# Fitting a minibinder to a HEAT repeat domain-containing protein

Our target is a HEAT repeat domain-containing protein, or possibly one domain of it: MEKINDLNEAKNLLEKYLDKKISVNKLKKSYFIDDIKFIKEELEKAYLFKNKTKLDILFWLIFTFDLYSEEFINILCKISKEEWHERHEDIAIYFMEMELPSTVECLYELAISDFEKYRDDEYCQLVEKCCYALGAIGTEEAKEKLKLLDKSDKDIIQEHVADTFEMYKLS

Our starting design is a minibinder of 76 residues: MSEEERRRYKIRELLAAFLRYLLRRGEADEFVEGVREERVRPVSGLSPPMQEFYEMLKRRFGVSPEEFFEILRELV

Predicted structure:
């Protein structure tokens, strides 16, 4: 089966999967969506229209099919600054997989973002993933950002930084 | 959330992050396959980076070898 390039068909399949009308196996067999250009266009649309449901589906596809591309970095960083969705931790994990120095500033901004919906998370899970991503990148710029995060008055954030330095053997 | 639940969560997240890091470098594929096949291996049989990581978890959280492999099986 050829890959889908029809945006309307891809959208219908994603909606059917969300509605539990088709299985993930049927989606993979019938219409395999791994076109980087298509995924980028759909990310741009989710951003433009603040479409939380579309973004959730796109991240499911990205992680299910390992759709990692440098072409997504800029749009994902723009999306990371928006409050209308709940994919912030997934964006940090995406950047962790990419291990690209170009994501260091975005990761730091994400770590200090202070979105209201995460304020009751006493474990600071978003900051945790940003730290691990910065550590995996491991450049001098990433280590500088980790040292800035280590100045937090929250013991849990200092713990995430210390674990990151030890796990990745940063100096 | 209980202290024990927080401890296990942290161990799992560190292990997931480090496993991703090794897999990206091609350094964990055979190890992951062995865990999927449910082979039990002593810690001394792990690669040097994985042994050092286990020792970090042991020092920080008191992770036993049994707990370490249990969490690994959940991730792979």
């Amino acid at each position: 089966m050829e890959k889908i390039n029809d945006l309307n068909e891809a959208k219908n399949l994603l909606e059917k999967y969300l509605d539990k009308k088709i299985s993930v196996n049927k989606l993979k067999k019938s219409y395999f969506i791994d076109d980087i250009k298509f995924i980028k266009e759909e990310l741009e649309k989710a951003y433009l229209f603040k479409n939380k449901t579309k973004l959730d589906i796109l991240f499911w596809l990205i992680f299910t099919f390992d759709l990692y591309s440098e072409e997504f970095i800029n749009i994902l960083c723009k999306i990371s600054k928006e409050e209308w969705h709940e994919r912030h931790e997934d964006i940090a994990i995406y950047f962790m997989e990419m291990e690209l120095p170009s994501t260091v500033e975005c990761l730091y901004e994400l770590a200090i973002s202070d979105f209201e919906k995460y304020r009751d998370d006493e474990y600071c899970q978003l900051v945790e993933k940003c730290c691990y991503a910065l550590g995996a990148i491991g450049t001098e710029e990433a280590k500088e950002k980790l040292k800035l995060l280590d100045k937090s008055d929250k013991d849990i954030i200092q713990e995430h930084v210390a674990d990151t330095f030890e796990m990745y053997k940063l100096s | 959330m209980s202290e024990e639940e927080r401890r296990r969560y942290k161990i799992r997240e560190l292990l997931a992050a480090f496993l991703r890091y090794l897999l990206r470098r091609g350094e964990a594929d055979e190890f992951v396959e062995g865990v999927r096949e449910e082979r039990v291996r002593p810690v001394s049989g792990l690669s040097p980076p994985m042994q050092e990581f286990y020792e970090m978890l042991k020092r920080r959280f008191g992770v036993s070898p049994e707990e370490f492999f249990e969490i690994l099986r959940e991730l792979v």

The site is mostly helical and rich in acidic residues, among them the target's Glu97, Glu99, Glu128, Glu159, Asp163 and Glu166. It also offers nonpolar surface at Met96, Tyr132, Met167 and Tyr168. The binder meets it with helices 1 and 3.

In each round we make one or two substitutions in the working design, the best so far, and compare the result with it. Every structure and every change in binding we discuss is computed, and none is measured.

## Round 1: lysine 10 to glutamine

With lysine 10 to glutamine applied in helix 1, predicted binding is greatly reduced. Lys10 forms salt bridges with the target's Glu128 and Asp163 and hydrogen bonds with its Tyr132 and His160. The shorter, neutral glutamine keeps none of these, only grazing the target's Glu89, Gln125 and Lys129. The binder shifts, and its Tyr9 loses hydrogen bonds too, so the lysine probably helps hold the helix in place.

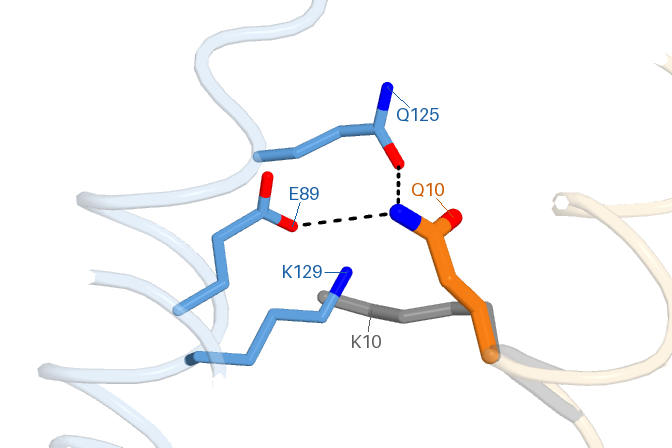
Lysine 10 to glutamine, with the old binder laid onto the new pose: old side chain gray, new one orange, and target Glu89, Gln125 and Lys129 blue. Throughout, dashed lines are the polar contacts of just the one model drawn; the discussion ignores those that don't recur across predictions.

## Round 2: arginine 24 to asparagine, arginine 25 to tryptophan

Should arginine 24 to asparagine and arginine 25 to tryptophan be adopted, we expect the target to be held more weakly. In helix 1, Arg24 hydrogen-bonds to the backbone of the target's Glu97 and Met98, while Arg25 pairs with its Glu99. The variant docks differently, with Asn24 bonding to the target's Asp56 and Trp25 lying against the target's Leu14, Leu18 and Trp60. We cannot say which substitution drives the move.

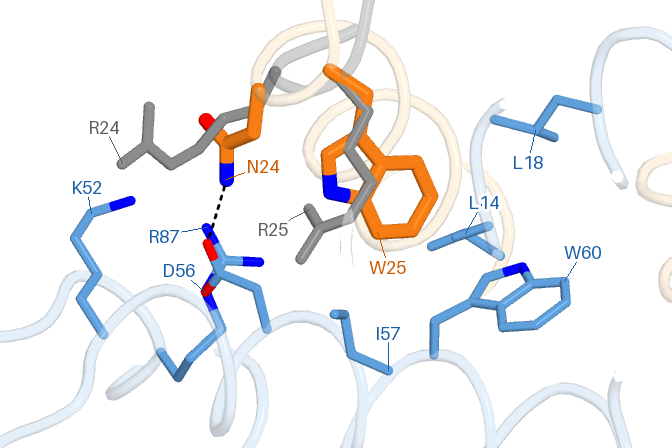
Arginine 24 to asparagine and arginine 25 to tryptophan, with the old binder laid onto the new pose, near target Leu14, Leu18, Asp56 and Trp60.

## Round 3: arginine 60 to histidine

Here we examine arginine 60 to histidine, in helix 3. Modelled binding is sharply diminished. Arg60 makes salt bridges with the target's Glu159 and Asp163, whereas the variant cannot be placed reliably. Histidine is shorter and mostly uncharged, which likely suits these acids poorly.

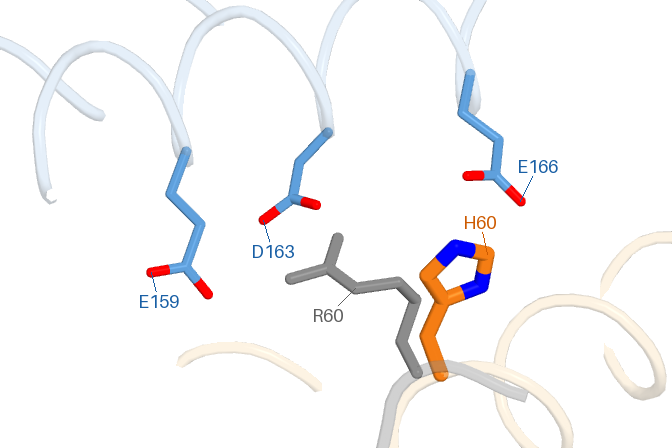
Arginine 60 to histidine, with target Glu159, Asp163 and Glu166.

## Round 4: alanine 17 to glutamate

Swapped into the working design, alanine 17 to glutamate severely impairs predicted binding. Ala17, in helix 1, rests its methyl group against the target's Tyr132 and Met167. With glutamate, no dependable arrangement emerges. A reasonable inference is that this nonpolar spot lacks room for a larger side chain, and burying a charge may add to the cost.

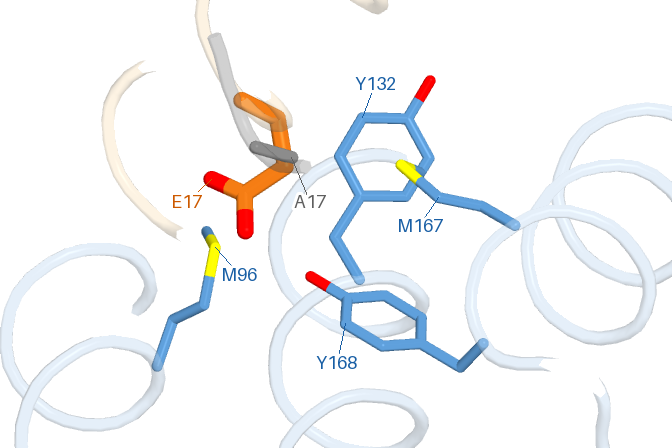
Alanine 17 to glutamate, with target Met96, Tyr132, Met167 and Tyr168.

## Round 5: arginine 59 to tyrosine

What arginine 59 to tyrosine does to computed binding is reduce it greatly. Arg59, in helix 3, forms a salt bridge with the target's Glu166, but tyrosine finds no lasting partner. The pose shifts, and the binder's Met56 comes away from the target's Met167, suggesting that the charge pair steadies nearby packing.

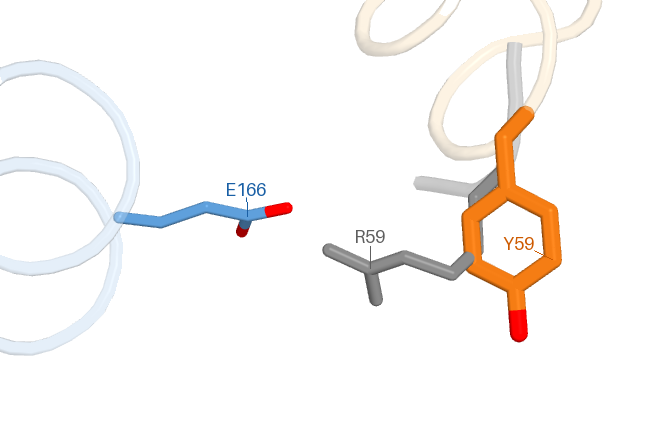
Arginine 59 to tyrosine, with target Glu166.

## Round 6: phenylalanine 18 to isoleucine

With phenylalanine 18 to isoleucine applied, binding is predicted to fall steeply. Phe18, in helix 1, lies against the target's Met167, and the variant's placement is uncertain. Both side chains are hydrophobic, so shape may matter: methionine packs well against aromatic rings, and isoleucine, branched close to the backbone, may not reach it.

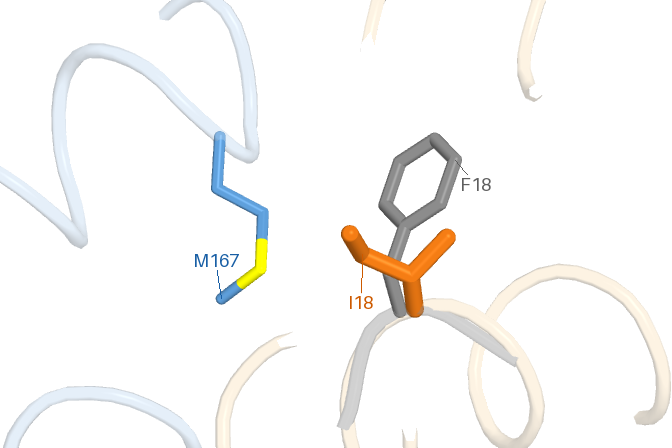
Phenylalanine 18 to isoleucine, with the variant laid onto the earlier pose, beside target Met167.

## Round 7: tyrosine 9 to arginine

Should tyrosine 9 to arginine be adopted, the target is predicted to be held about equally tightly. Tyr9, in helix 1, hydrogen-bonds to the target's Gln125, Glu128 and Lys129. Arginine keeps the Gln125 bond and leans on the target's Tyr123, while the binder's Lys10 loses its bond to the target's Tyr132. Gains and losses seem to cancel, and we keep Tyr9.

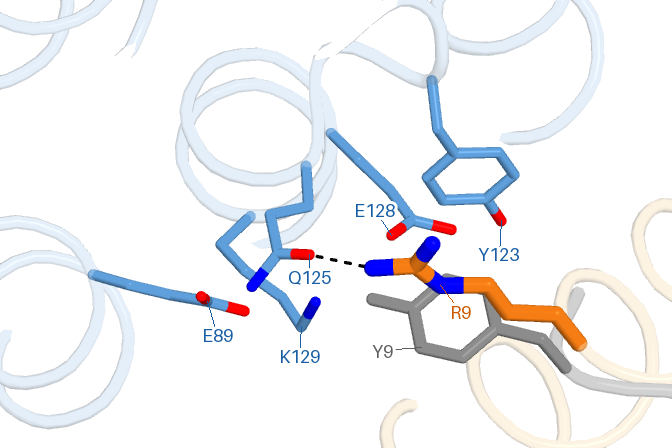
Tyrosine 9 to arginine, with target Tyr123, Gln125, Glu128 and Lys129.

## Round 8: methionine 1 to phenylalanine, lysine 10 to asparagine

Here we examine methionine 1 to phenylalanine together with lysine 10 to asparagine. Predicted binding is greatly diminished, and the binder has no clear position on the target. Met1, in the binder's opening loop, has no steady contact to lose, whereas asparagine removes the charge behind Lys10's salt bridges. Round 1 makes position 10 the likelier cause, though this pair cannot establish it.

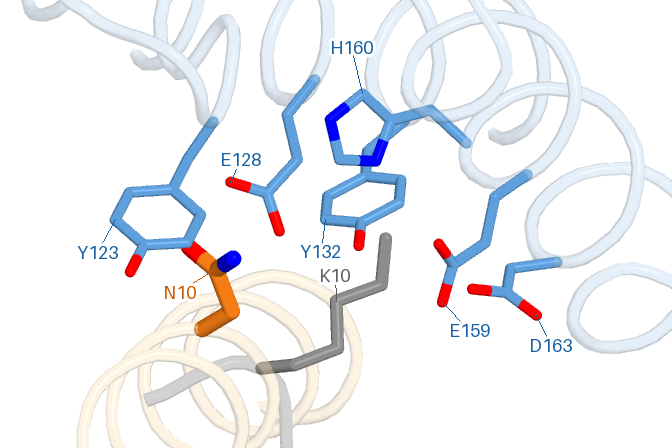
Lysine 10 to asparagine, with the variant laid onto the earlier pose, among target Glu128, Tyr132, His160 and Asp163.

## Round 9: alanine 17 to methionine, phenylalanine 18 to aspartate

Swapped in together, alanine 17 to methionine and phenylalanine 18 to aspartate badly impair modelled binding. Both original residues touch the target's Met167, and the variant yields no trustworthy complex. One substitution adds bulk and the other puts a charge by nonpolar surface, so either could be responsible.

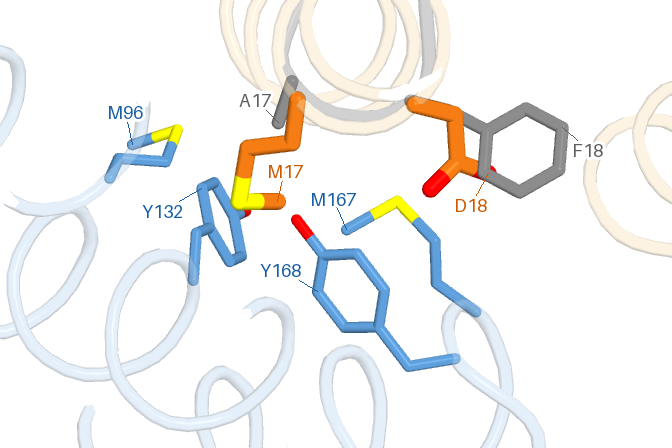
Alanine 17 to methionine and phenylalanine 18 to aspartate, with the variant laid onto the earlier pose, near target Tyr132 and Met167.

## Round 10: lysine 10 to arginine

What lysine 10 to arginine does to predicted binding is weaken it drastically. The charge survives, yet the binder no longer docks convincingly. With glutamine and asparagine in mind, we infer that the target's Glu128, Tyr132, His160 and Asp163 favor both lysine's charge and its compact tip. Arginine's broad, flat end may not fit among them.

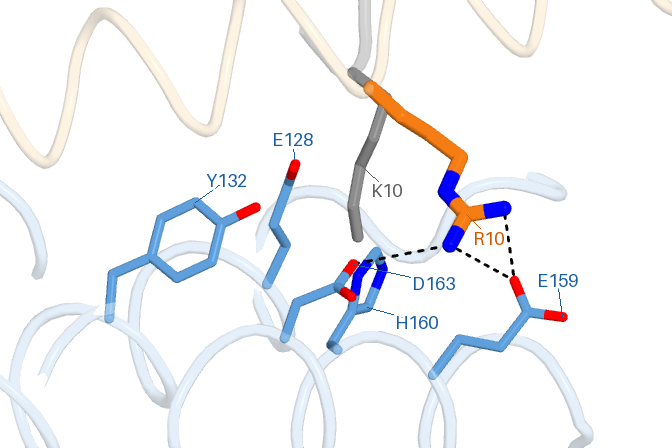
Lysine 10 to arginine, with target Glu128, Tyr132, His160 and Asp163.

## Round 11: alanine 17 to leucine

With alanine 17 to leucine applied, expected binding is much reduced. Alanine's fit against the target's Tyr132 and Met167 gives way to an unresolved pose. Leucine is uncharged, which points to size, the feature it shares with the glutamate and methionine tried here. Our working design is still the starting sequence.

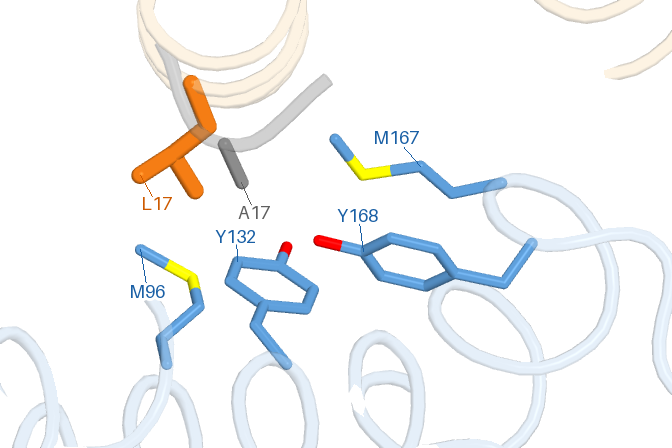
Alanine 17 to leucine, with target Met96, Tyr132, Met167 and Tyr168.

## Round 12: arginine 20 to methionine

Should arginine 20 to methionine be adopted, we expect the target to be held more tightly. Arg20, in helix 1, forms a salt bridge with the target's Glu97. Methionine gives that up and nestles against both Glu97 and the neighboring Met96. Covering this partly nonpolar surface is apparently worth more than the charge pair. We carry Met20 forward.

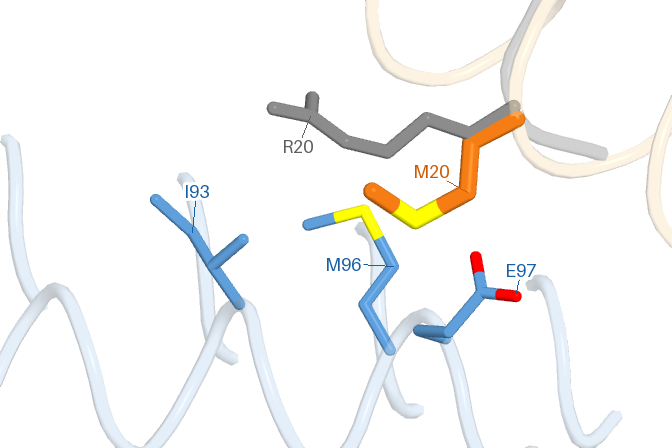
Arginine 20 to methionine, with target Ile93, Met96 and Glu97.

## Round 13: glutamate 13 to tyrosine

Here we examine glutamate 13 to tyrosine, in helix 1. Computed binding drops far below that of the new working design. Glu13 sits near a like charge, the target's Glu89, but also forms a salt bridge with its Lys129. Tyrosine removes the charge and leaves the docking in doubt. Perhaps the attraction outweighs the repulsion, or the ring is too bulky.

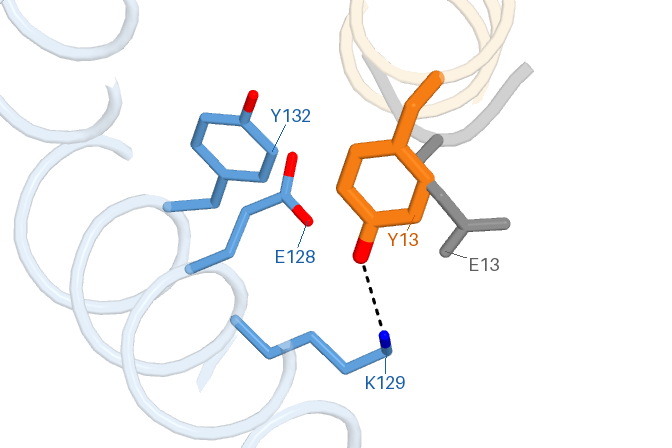
Glutamate 13 to tyrosine, with target Glu128, Lys129 and Tyr132.

## Round 14: phenylalanine 18 to leucine, arginine 60 to lysine

Swapped into the working design, phenylalanine 18 to leucine and arginine 60 to lysine impair predicted binding. Leu18 still touches the target's Met167. Lys60 keeps the salt bridge to the target's Asp163 but trades Glu159 for Glu166, and the binder's Arg24 gains one with the target's Glu99. These contacts do not readily explain the decline, and we keep neither substitution.

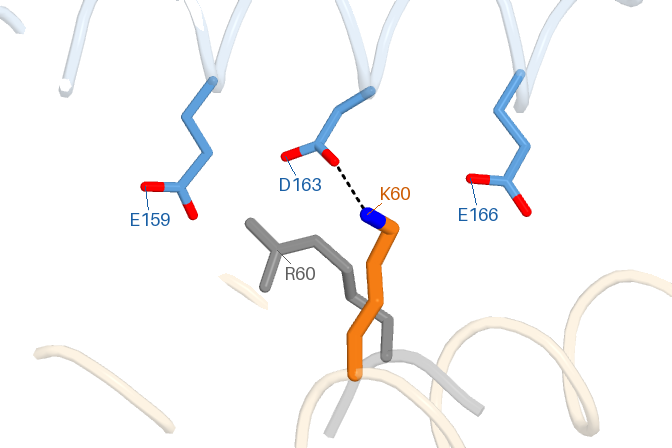
Arginine 60 to lysine, with target Glu159, Asp163 and Glu166.

## Round 15: glutamate 52 to isoleucine

What glutamate 52 to isoleucine does to modelled binding is cut it sharply. Glu52, in helix 3, pairs with Lys169 on a target loop. Isoleucine cannot answer that charge, which may be why the variant finds no well-defined place on the target.

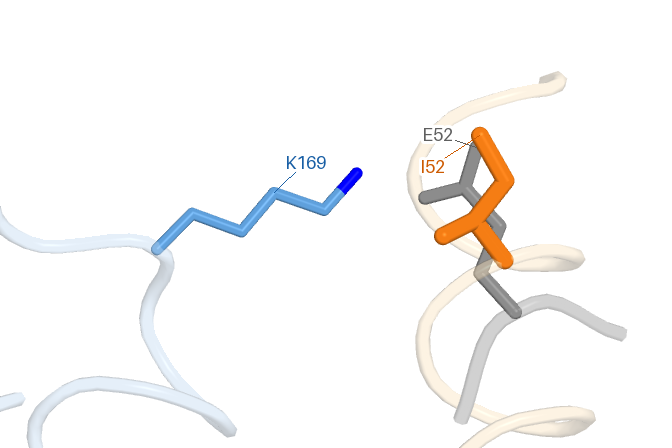
Glutamate 52 to isoleucine, with the variant laid onto the earlier pose, beside target Lys169.

## Round 16: glutamate 3 to lysine, arginine 6 to tyrosine

With glutamate 3 to lysine and arginine 6 to tyrosine applied early in helix 1, predicted binding is enhanced. Glu3 has no consistent partner, and Lys3 only brushes the target's Tyr123. Arg6 already rests on Tyr123, while Tyr6 reaches the target's Ile156 as well. The binder's Met1 also gains a backbone hydrogen bond to Tyr123, and its Lys10 now packs against the target's His160.

The ring may fill this surface better, and the charge reversal at position 3 may suit an acidic site, but we cannot divide the credit. Both substitutions go forward.

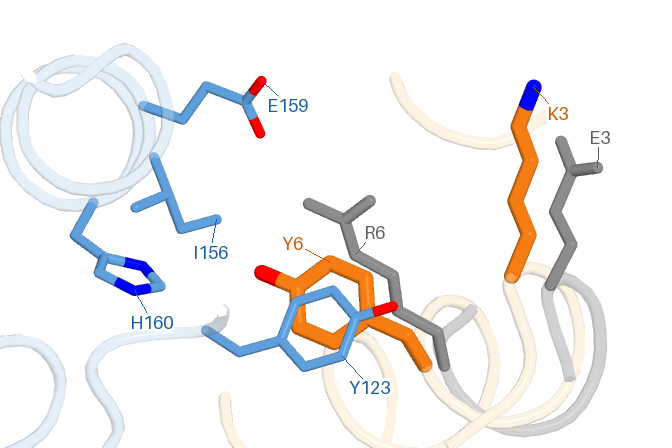
Glutamate 3 to lysine and arginine 6 to tyrosine, with target Tyr123, Ile156, Glu159 and His160.

## What this target wants

The best design overall combines glutamate 3 to lysine, arginine 6 to tyrosine and arginine 20 to methionine. Its interface is modelled with confidence, and it is predicted to bind far better than the start.

Here is its sequence: MSKEEYRRYKIRELLAAFLMYLLRRGEADEFVEGVREERVRPVSGLSPPMQEFYEMLKRRFGVSPEEFFEILRELV

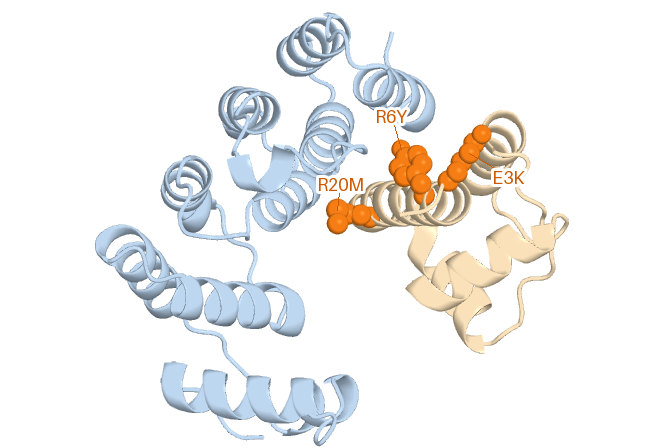
The whole final complex, with the target pale blue, the binder pale orange and the side chains that differ from the start as orange spheres.

The predictions favor matched charges around a closely fitted nonpolar patch. On the binder, that means lysine at 10 and arginine at 60 for the target's Asp163, arginine at 59 for its Glu166, and glutamates at 13 and 52 for its Lys129 and Lys169. Arginines at 24 and 25, tested only together, appear to suit the region around the target's Glu99.

For packing, they favor a small alanine at binder position 17 against the target's Tyr132, phenylalanine at 18 against its Met167, and methionine at 20 against its Met96. Tyrosine at 6 and lysine at 3 are favored as a pair, and position 9 accepts tyrosine or arginine. The binder's Leu14, Tyr21, Phe53 and Met56 also pack at the interface but remain untested.

The predictions argue against adding bulk at binder position 17, against removing the charges at 10, 13, 52, 59 or 60, and against assuming that a similar side chain will do, as with arginine at 10 or isoleucine at 18.